Mutating a helical minibinder against HflD

The starting design is a 72-residue minibinder with three helices, and the model finds no confident way to seat it on its target, the high frequency lysogenization protein HflD from Spiribacter salilacus. All structures here are computed, and each effect on binding comes from a calculation rather than an experiment.

Target sequence: MRRQPVLSVSREEILGLGAVFLCLSEIRAIAERGQYNTTPIKACLEGLLGQYDNSVGALYGGPEILKPGVQALAQHLSQPQAMQLTQYLLGVIQLDRKLQKQPHRFQGILTGLERTREQARYFDQIDHQSVMFGIAEIYAEQVSGLTPRIMVQGHAQYLQEERNAATIRCLLLSAIRACGLWRMAGGSRFKLVLRRGAIVEAARRYA

Starting binder: MEDDKEFFPFVFLILLDILEDLIDSKEDEDDPEFRENFEYFARIFRGSNEEDFYRNIEKLFEFFEKYGLFKK

Co-folded model of the target and the binder:
Amino acid sequence: MRRQPVLSVSREEILGLGAVFLCLSEIRAIAERGQYNTTPIKACLEGLLGQYDNSVGALYGGPEILKPGVQALAQHLSQPQAMQLTQYLLGVIQLDRKLQKQPHRFQGILTGLERTREQARYFDQIDHQSVMFGIAEIYAEQVSGLTPRIMVQGHAQYLQEERNAATIRCLLLSAIRACGLWRMAGGSRFKLVLRRGAIVEAARRYA
Amino acid sequence: MEDDKEFFPFVFLILLDILEDLIDSKEDEDDPEFRENFEYFARIFRGSNEEDFYRNIEKLFEFFEKYGLFKK
């Protein structure tokens, strides 16, 4: 406990990656099954709109809300459930990195999110339609022009519905924010390959 | 132990992503044709379904063989 190995796996990075998987799980629920799960979607929005104070758990309203995401993380890394989930994860990781290199886009996101926080307070409902369409507009303006374009797969009947499309964009932006939290806590692509077993073990312990 | 058959696409996609970053960082040293073709394959893999994944791997190996990566 007096030192932390270079490739150690901390609780904060597990919670951050769990938050990414929570967002991705809800994207798949909407796209593949037409399911809007209010509680986890609101949690993803809390993570996007909240103020980070060095605790991922506190940002999301407590680490218990992230347990389904941590469970999905452990399941996927121990037995990959779908190739598309890996593709979404890597797309999110790449977009997080590209946004770090483009401060004008990053600042545009921050400015838009502040306006959106004001709307969420006004309506006293974080998943209010105006809030979610506002977030989807931020994604379209600041992220959709970057590569890679994350192509969410699912049934056309769900993907063509405007409300579902907006919700998916909200969840994608939420996933990118969560990926940034994971990275700041010490997470990396290299750990996903080199420390996969340790990540699964830690995720099972925290879930 | 973790069996690699189900993990091969997972590991492959991560390594491809890392390789793409390395190729991007060497812009001045690149063969432009190789870079353009590699970027095309990286884009294909980002969108591959499971049915096409292994076919696309075969195409990637044919591309590398064309550039002499496997010939000697």

Each variant is built on the running best and compared with it. Mutations always refer to the binder.

1. I18V/R46Y is predicted to weaken binding. The mutations shorten a hydrophobic side chain in helix 1 and swap a positive charge in helix 2 for an aromatic ring. Neither version docks reliably, so contacts cannot explain the loss, and the start remains the running best.

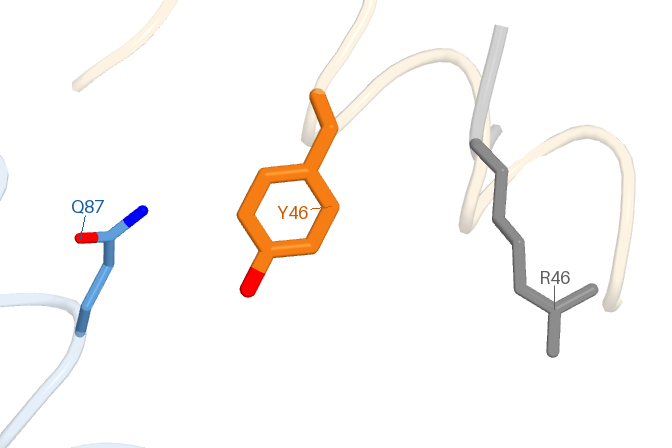
R46Y near target Gln87, with the old binder laid onto the new pose; in the close-ups, old side chains are gray, new ones orange and target residues blue. Dashes in these pictures mark polar contacts in a single prediction; only those that persist from model to model count as bonds in the text.

2. With F10L/L13H/G47T, predicted binding is essentially unchanged. Helix 1 loses an aromatic ring at position 10 and gains a polar one at 13, while helix 2 trades a flexible glycine for threonine. The placement stays uncertain, so the tie says little about these positions. The mutations are not kept.

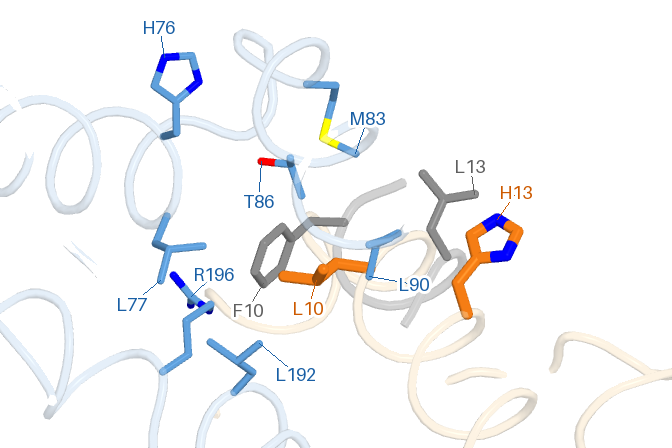
F10L and L13H with target His76, Leu77, Met83, Thr86, Leu90, Leu192 and Arg196.

3. E2L/I14E/E20V is expected to reduce affinity and is dropped. Two acidic residues turn hydrophobic, and hydrophobic Ile14 turns acidic. This rearranges the greasy and charged surfaces in and just before helix 1, but without a settled pose the cause is unclear.

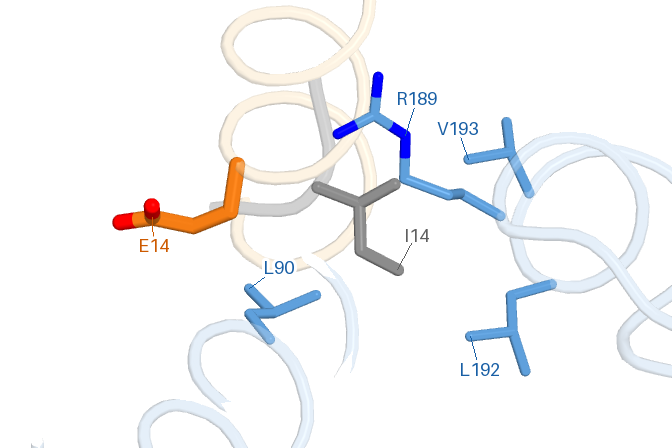
I14E with target Leu90, Arg189, Leu192 and Val193.

4. For I18R/E20S/S48N, the modelled interface deteriorates. Helix 1 gains a long, positive side chain and loses an acid, while the loop after helix 2 makes a mild polar swap. There are still no dependable contacts to interpret, and the start stays.

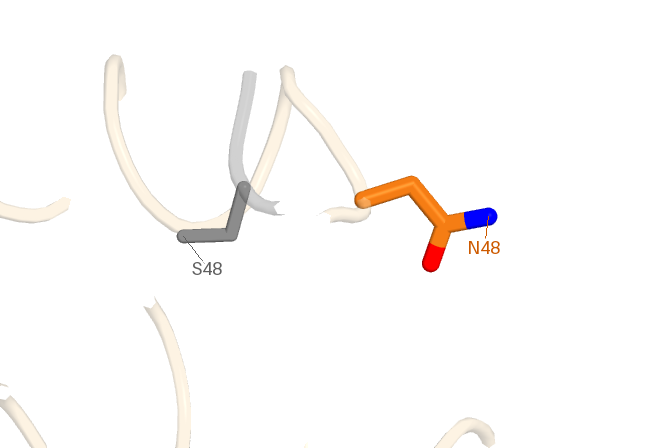
S48N, with the old binder laid onto the new pose and no target residue close enough to draw.

5. L13W/E50I is predicted to destabilize the complex. Both mutations add hydrophobic bulk, in helices 1 and 3 respectively, yet the binder still finds no convincing seat. Extra greasy surface is evidently not enough here, and the pair is discarded.

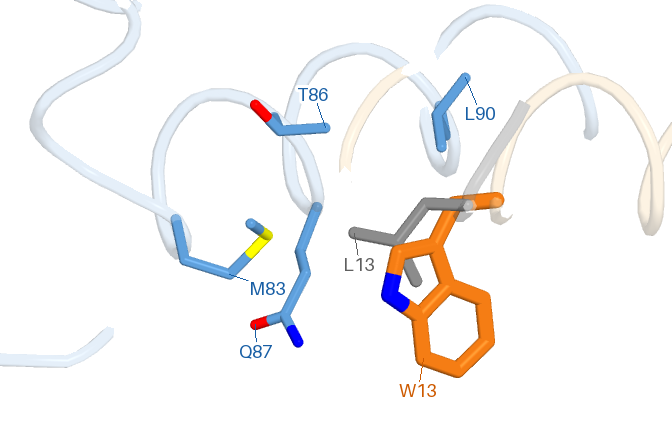
L13W with target Met83, Thr86, Gln87 and Leu90.

6. With I18D alone, predicted binding is weaker. Both poses are uncertain, but this time the loss belongs to one mutation. Aspartate is costly to bury and a poor helix former, and either property could make it a bad substitute for isoleucine in helix 1. Ile18 stays.

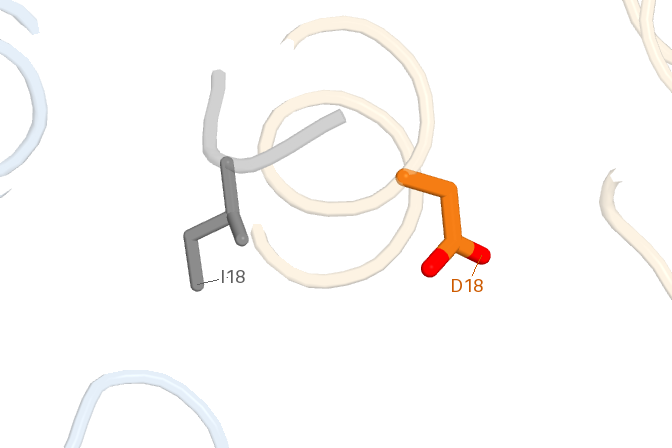
I18D, with the old binder laid onto the new pose and no target residue near enough to show.

7. E6K is predicted to strengthen binding and becomes the running best. The binder now has a confident pose, with helix 1 against the target. Lys6 itself only grazes target Gln79 and Pro80, which hardly explains the gain. Removing the glutamate may matter more than anything the lysine adds.

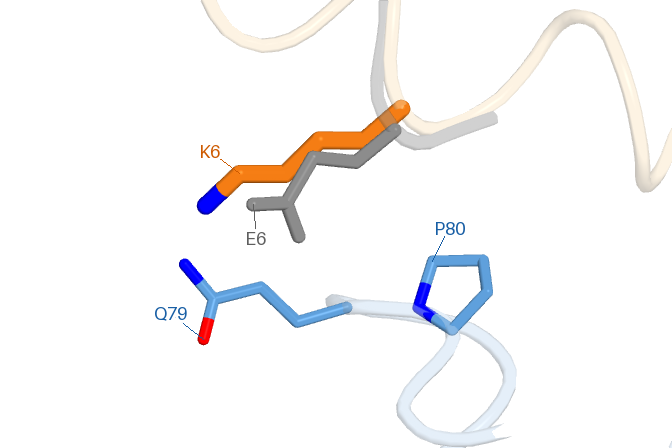
E6K beside target Gln79 and Pro80.

8. L13V/N49S is expected to reduce affinity and is not carried forward. Before the change, binder Leu13 rests against target Met83 and Thr86, and loop residue Asn49 brushes Met83. Afterwards the pose is uncertain again. Leucine's size and shape may suit this patch better than those of short, branched valine, although the loop mutation could contribute.

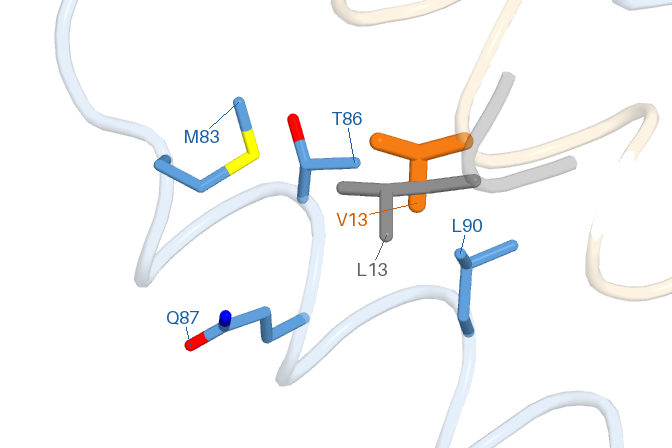
L13V with target Met83, Thr86, Gln87 and Leu90.

9. With K6S/D17S, the modelled interface improves, and both mutations are kept. Ser6 lies against target Gln81 in place of lysine's glancing contacts. Ser17 retains Asp17's packing on target Leu90 and Gln94 and its backbone hydrogen bond to Arg189. It gives up the side-chain hydrogen bond to Gln94, and its salt bridge to Arg189 becomes a hydrogen bond. Further along helix 1, binder Asp21 now hydrogen-bonds to Gln94, and Asp24 forms a salt bridge with target Lys98. A small, neutral side chain may sit more comfortably beside Leu90, but the two serines are not tested separately.

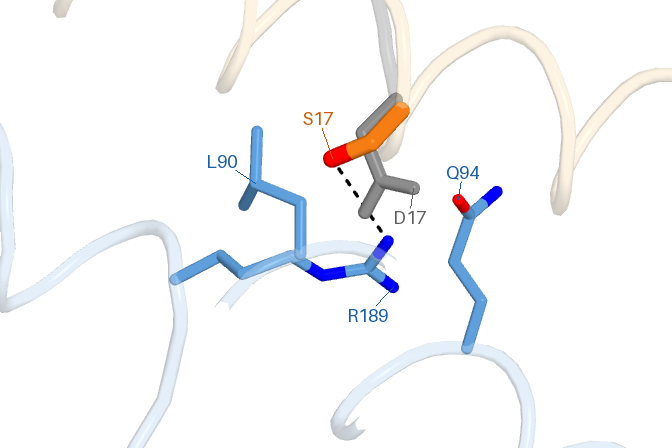
D17S with target Leu90, Gln94 and Arg189.

10. E51K/K71N leaves predicted binding about where it was. Neither position 51 in helix 3 nor position 71 in the tail makes lasting contact with the target, before or after. That probably explains why altering their charges matters so little. The running best is unchanged.

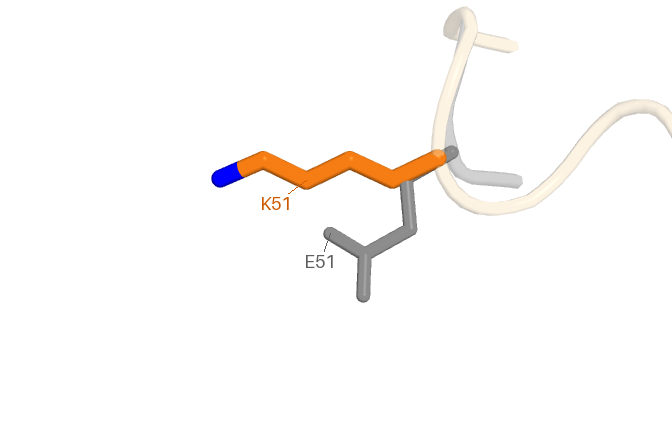
E51K, with no target residue close enough to draw.

11. F7W/L13K/D24N/R46N is predicted to weaken binding sharply and is set aside. All four original residues touch the target: Phe7 packs against Pro80 and Arg196, Leu13 against Met83 and Thr86, Asp24 pairs with Lys98, and Arg46 lies on Pro148 with a backbone hydrogen bond to Gln87. The variant has no reliable pose. Putting a charge into a packing site or neutralizing a salt bridge could each do harm, but the blame cannot be divided.

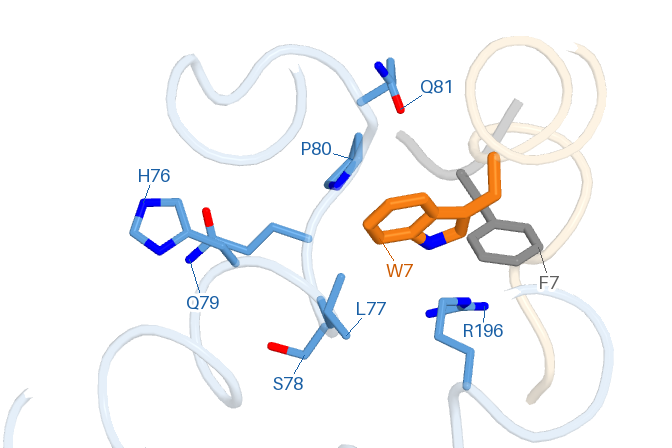
F7W with target His76, Leu77, Ser78, Gln79, Pro80, Gln81 and Arg196.

12. L13Q/I18R/E20F/E50K is predicted to destabilize the complex severely, so the running best stands. In that design, Leu13 covers target Met83 and Thr86, Ile18 packs against Arg189 and Phe190, Glu20 hydrogen-bonds to Gln94, and Glu50 skims Met83. The variant no longer docks with confidence. Plausibly the chemistry is mismatched in several places: glutamine makes a packing residue polar, arginine brings positive charge toward target Arg189, and phenylalanine cannot replace glutamate's hydrogen bond.

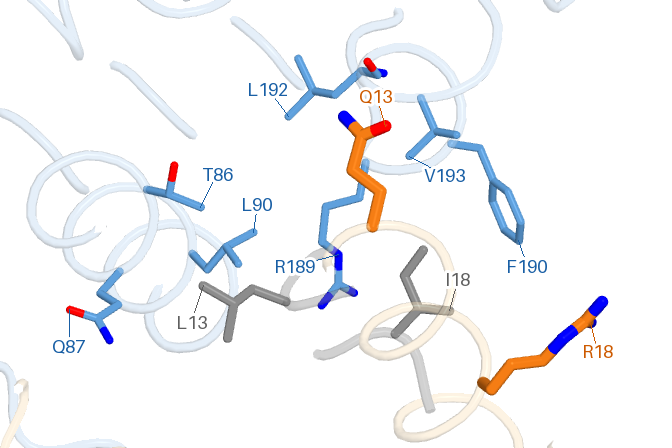
L13Q and I18R, with the variant laid onto the earlier design's pose, near target Thr86, Gln87, Leu90, Arg189, Phe190, Leu192 and Val193.

13. With D3F/D4F/F61L/F70A, predicted binding is stronger, and all four mutations join the running best. Two acids at the start of helix 1 become aromatic, while phenylalanines in helix 3 and the tail shrink. None of these positions touches the target consistently in either design, so contacts do not account for the gain. An indirect effect on the binder's own fold is possible.

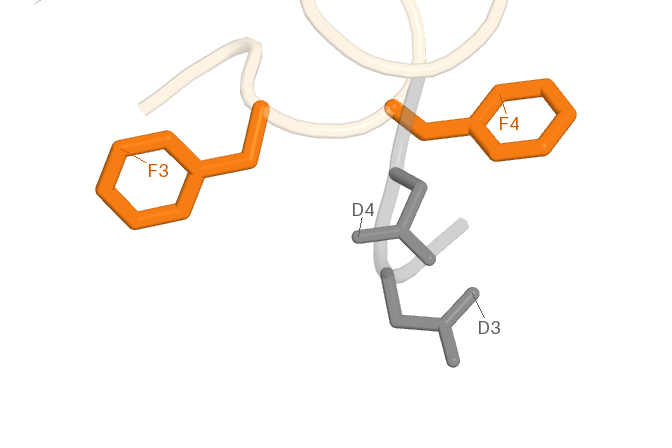
D3F and D4F, with the old binder laid onto the new pose and no target residue within drawing range.

14. I18M/L69M/K72D is expected to enhance affinity greatly and becomes the running best. Tail positions 69 and 72 previously had no stable contact with the target. Now Met69 lies against target Arg97, while Asp72 packs against Ser188 and Arg189, forming a salt bridge with that arginine and a hydrogen bond to its backbone. Met18 keeps isoleucine's contact with Arg189 but not with Phe190. Helix 1 also gains packing, with binder Phe10 on target Arg196, Leu15 on Val193 and Asp21 on Gln94. In exchange, binder Phe45 and Arg46 lose their backbone hydrogen bonds to target Gln87, and Arg46 leaves Pro148. An acidic tail should suit this arginine-rich surface better than a lysine does, though the gain can only be credited to the three mutations together.

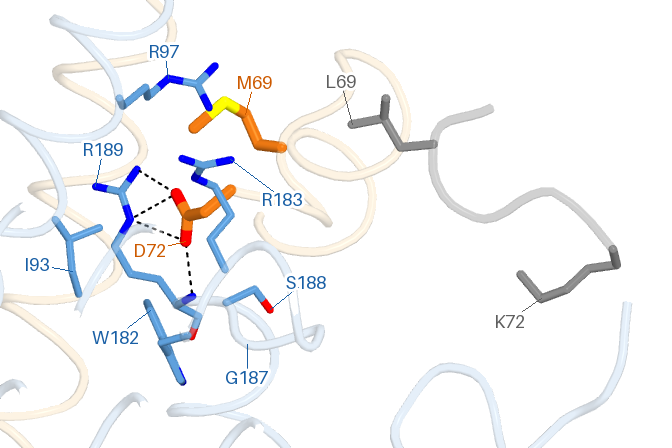
K72D and L69M, with the old binder laid onto the new pose, near target Ile93, Arg97, Trp182, Arg183, Gly187, Ser188 and Arg189.

15. With E20F/L61G, the modelled interface deteriorates markedly, and the pair is dropped. Glu20's hydrogen bond to target Gln94 gives way to a faint touch from phenylalanine. Leu61, which by now packs against target Phe190, becomes a glycine that scarcely reaches it and may also loosen helix 3. Binder Phe10, Leu15 and Ser17 lose their packing on target Arg196, Val193 and Gln94, respectively. New contacts from binder Val11, Met18 and Asp72 apparently fail to compensate.

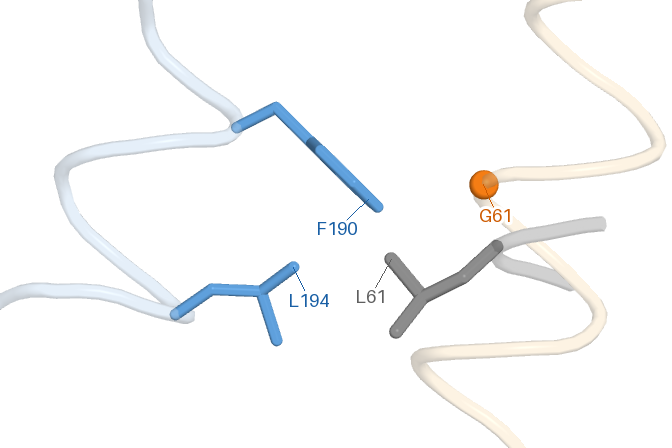
L61G with target Phe190 and Leu194.

16. For M1I/V11A/I14V, predicted binding is much weaker, and none of the mutations is kept. Position 1 stays clear of the target, and Ala11 loses valine's slight contact with target Val193. Ile14 nestles among target Leu90, Arg189, Leu192 and Val193, whereas Val14, one carbon smaller, no longer reaches Leu192. Binder Phe7 also comes off target Pro80, and Glu65 off Phe190. Underfilling the largely hydrophobic site around position 14 is a plausible cause, though that mutation is not tested alone.

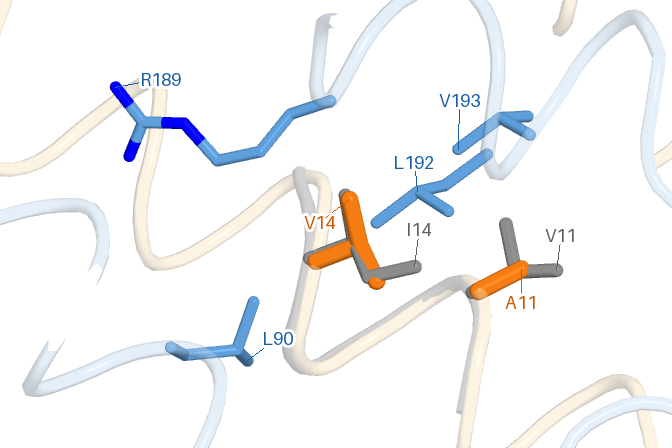
I14V and V11A with target Leu90, Arg189, Leu192 and Val193.

17. V11A/S25D/K71N has little net effect on predicted binding, so the running best stays. Ala11 again loses the touch on target Val193. Unlike the serine it replaces, Asp25 reaches the target, forming salt bridges with Arg97 and Lys101. Asn71 exchanges light contacts with target Arg97 and Ser188 for a hydrogen bond to the backbone of target Val6. Binder Asp72 gains a salt bridge with Arg97 but loses its hold on Ser188 and the Arg189 backbone, while binder Met18 gains target Phe190 and Phe7 loses Pro80. These trades may simply cancel. Since V11A is tolerated here, suspicion for the previous loss falls more heavily on I14V.

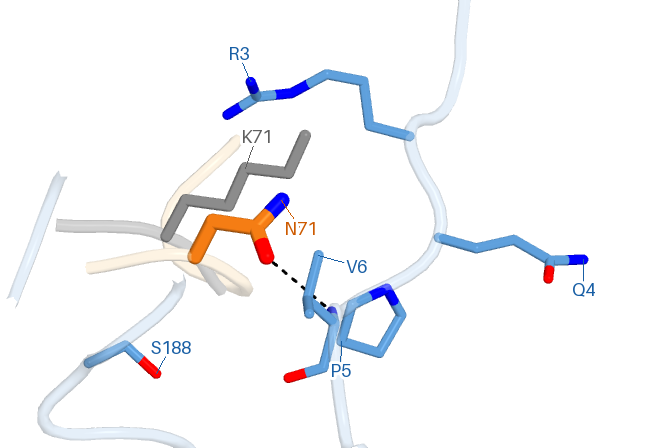
K71N with target Arg3, Gln4, Pro5, Val6 and Ser188.

18. D21E is predicted to weaken binding and is not adopted. Asp21 hydrogen-bonds to target Gln94, packs against Gln94 and Arg97, and pairs with Arg189. Glu21 keeps the Arg97 packing and the Arg189 salt bridge and adds a bridge to Arg97, but it lets go of Gln94. Binder Ser17 and Glu20 lose their hydrogen bonds to Gln94 too, while Asp72 gains contacts with Arg97. The charge is the same, so the extra methylene probably upsets the polar network around Gln94, at a cost the new salt bridges do not repay.

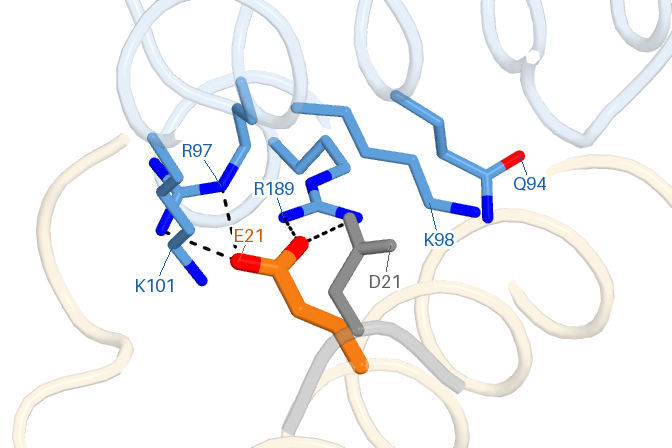
D21E with target Gln94, Arg97, Lys98, Lys101 and Arg189.

The overall best is variant 14, which carries D3F/D4F/E6S/D17S/I18M/F61L/L69M/F70A/K72D relative to the start. It has a confident modelled interface and far stronger predicted binding than the starting design.

Final binder: MEFFKSFFPFVFLILLSMLEDLIDSKEDEDDPEFRENFEYFARIFRGSNEEDFYRNIEKLLEFFEKYGMAKD

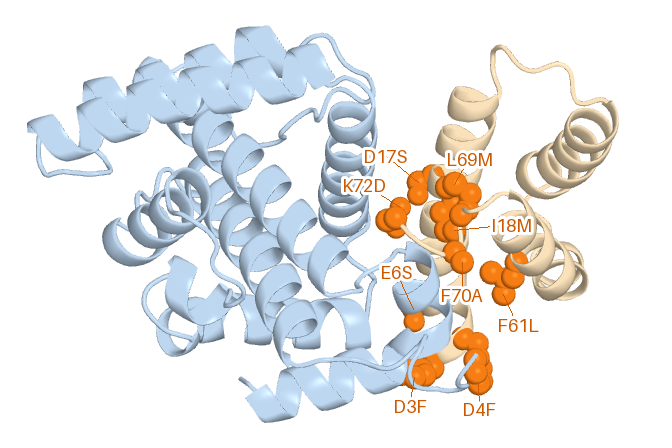
The final complex, with the target in pale blue, the binder in pale orange and the side chains that differ from the start as orange spheres.

Against HflD, the predictions favor a binder whose first helix presents a hydrophobic stretch followed by a polar, acidic one. In the first stretch, aromatic Phe7 and Phe10 lie on target Pro80 and Arg196, with Phe10 also reaching Leu77 and Thr86. Binder Leu13 covers target Met83 and Thr86, Ile14 fills the site among Leu90, Arg189, Leu192 and Val193, Leu15 meets Val193, and Met18 rests on Arg189. Full-sized nonpolar side chains appear to suit this stretch.

In the polar stretch, the favored arrangement is a small Ser17, Glu20 and a short acidic Asp21, all hydrogen-bonded to target Gln94. Ser17 and Asp21 also engage target Arg189, and Asp24 pairs with Lys98. Helix 3 and the tail complete the interface: binder Leu61, Glu65 and Ala70 pack against target Phe190, Met69 lies on Arg97, and acidic Asp72 meets Arg189.

The clearest things to avoid, each computed as a single change, are glutamate at binder position 6, aspartate at 18 and the longer glutamate at 21. Grouped mutations also argue, less firmly, against replacing Leu13, shrinking Ile14 or Leu61, and putting arginine at 18 or phenylalanine at 20. The predictions favor snug packing and an intact network around target Gln94 over simply adding salt bridges.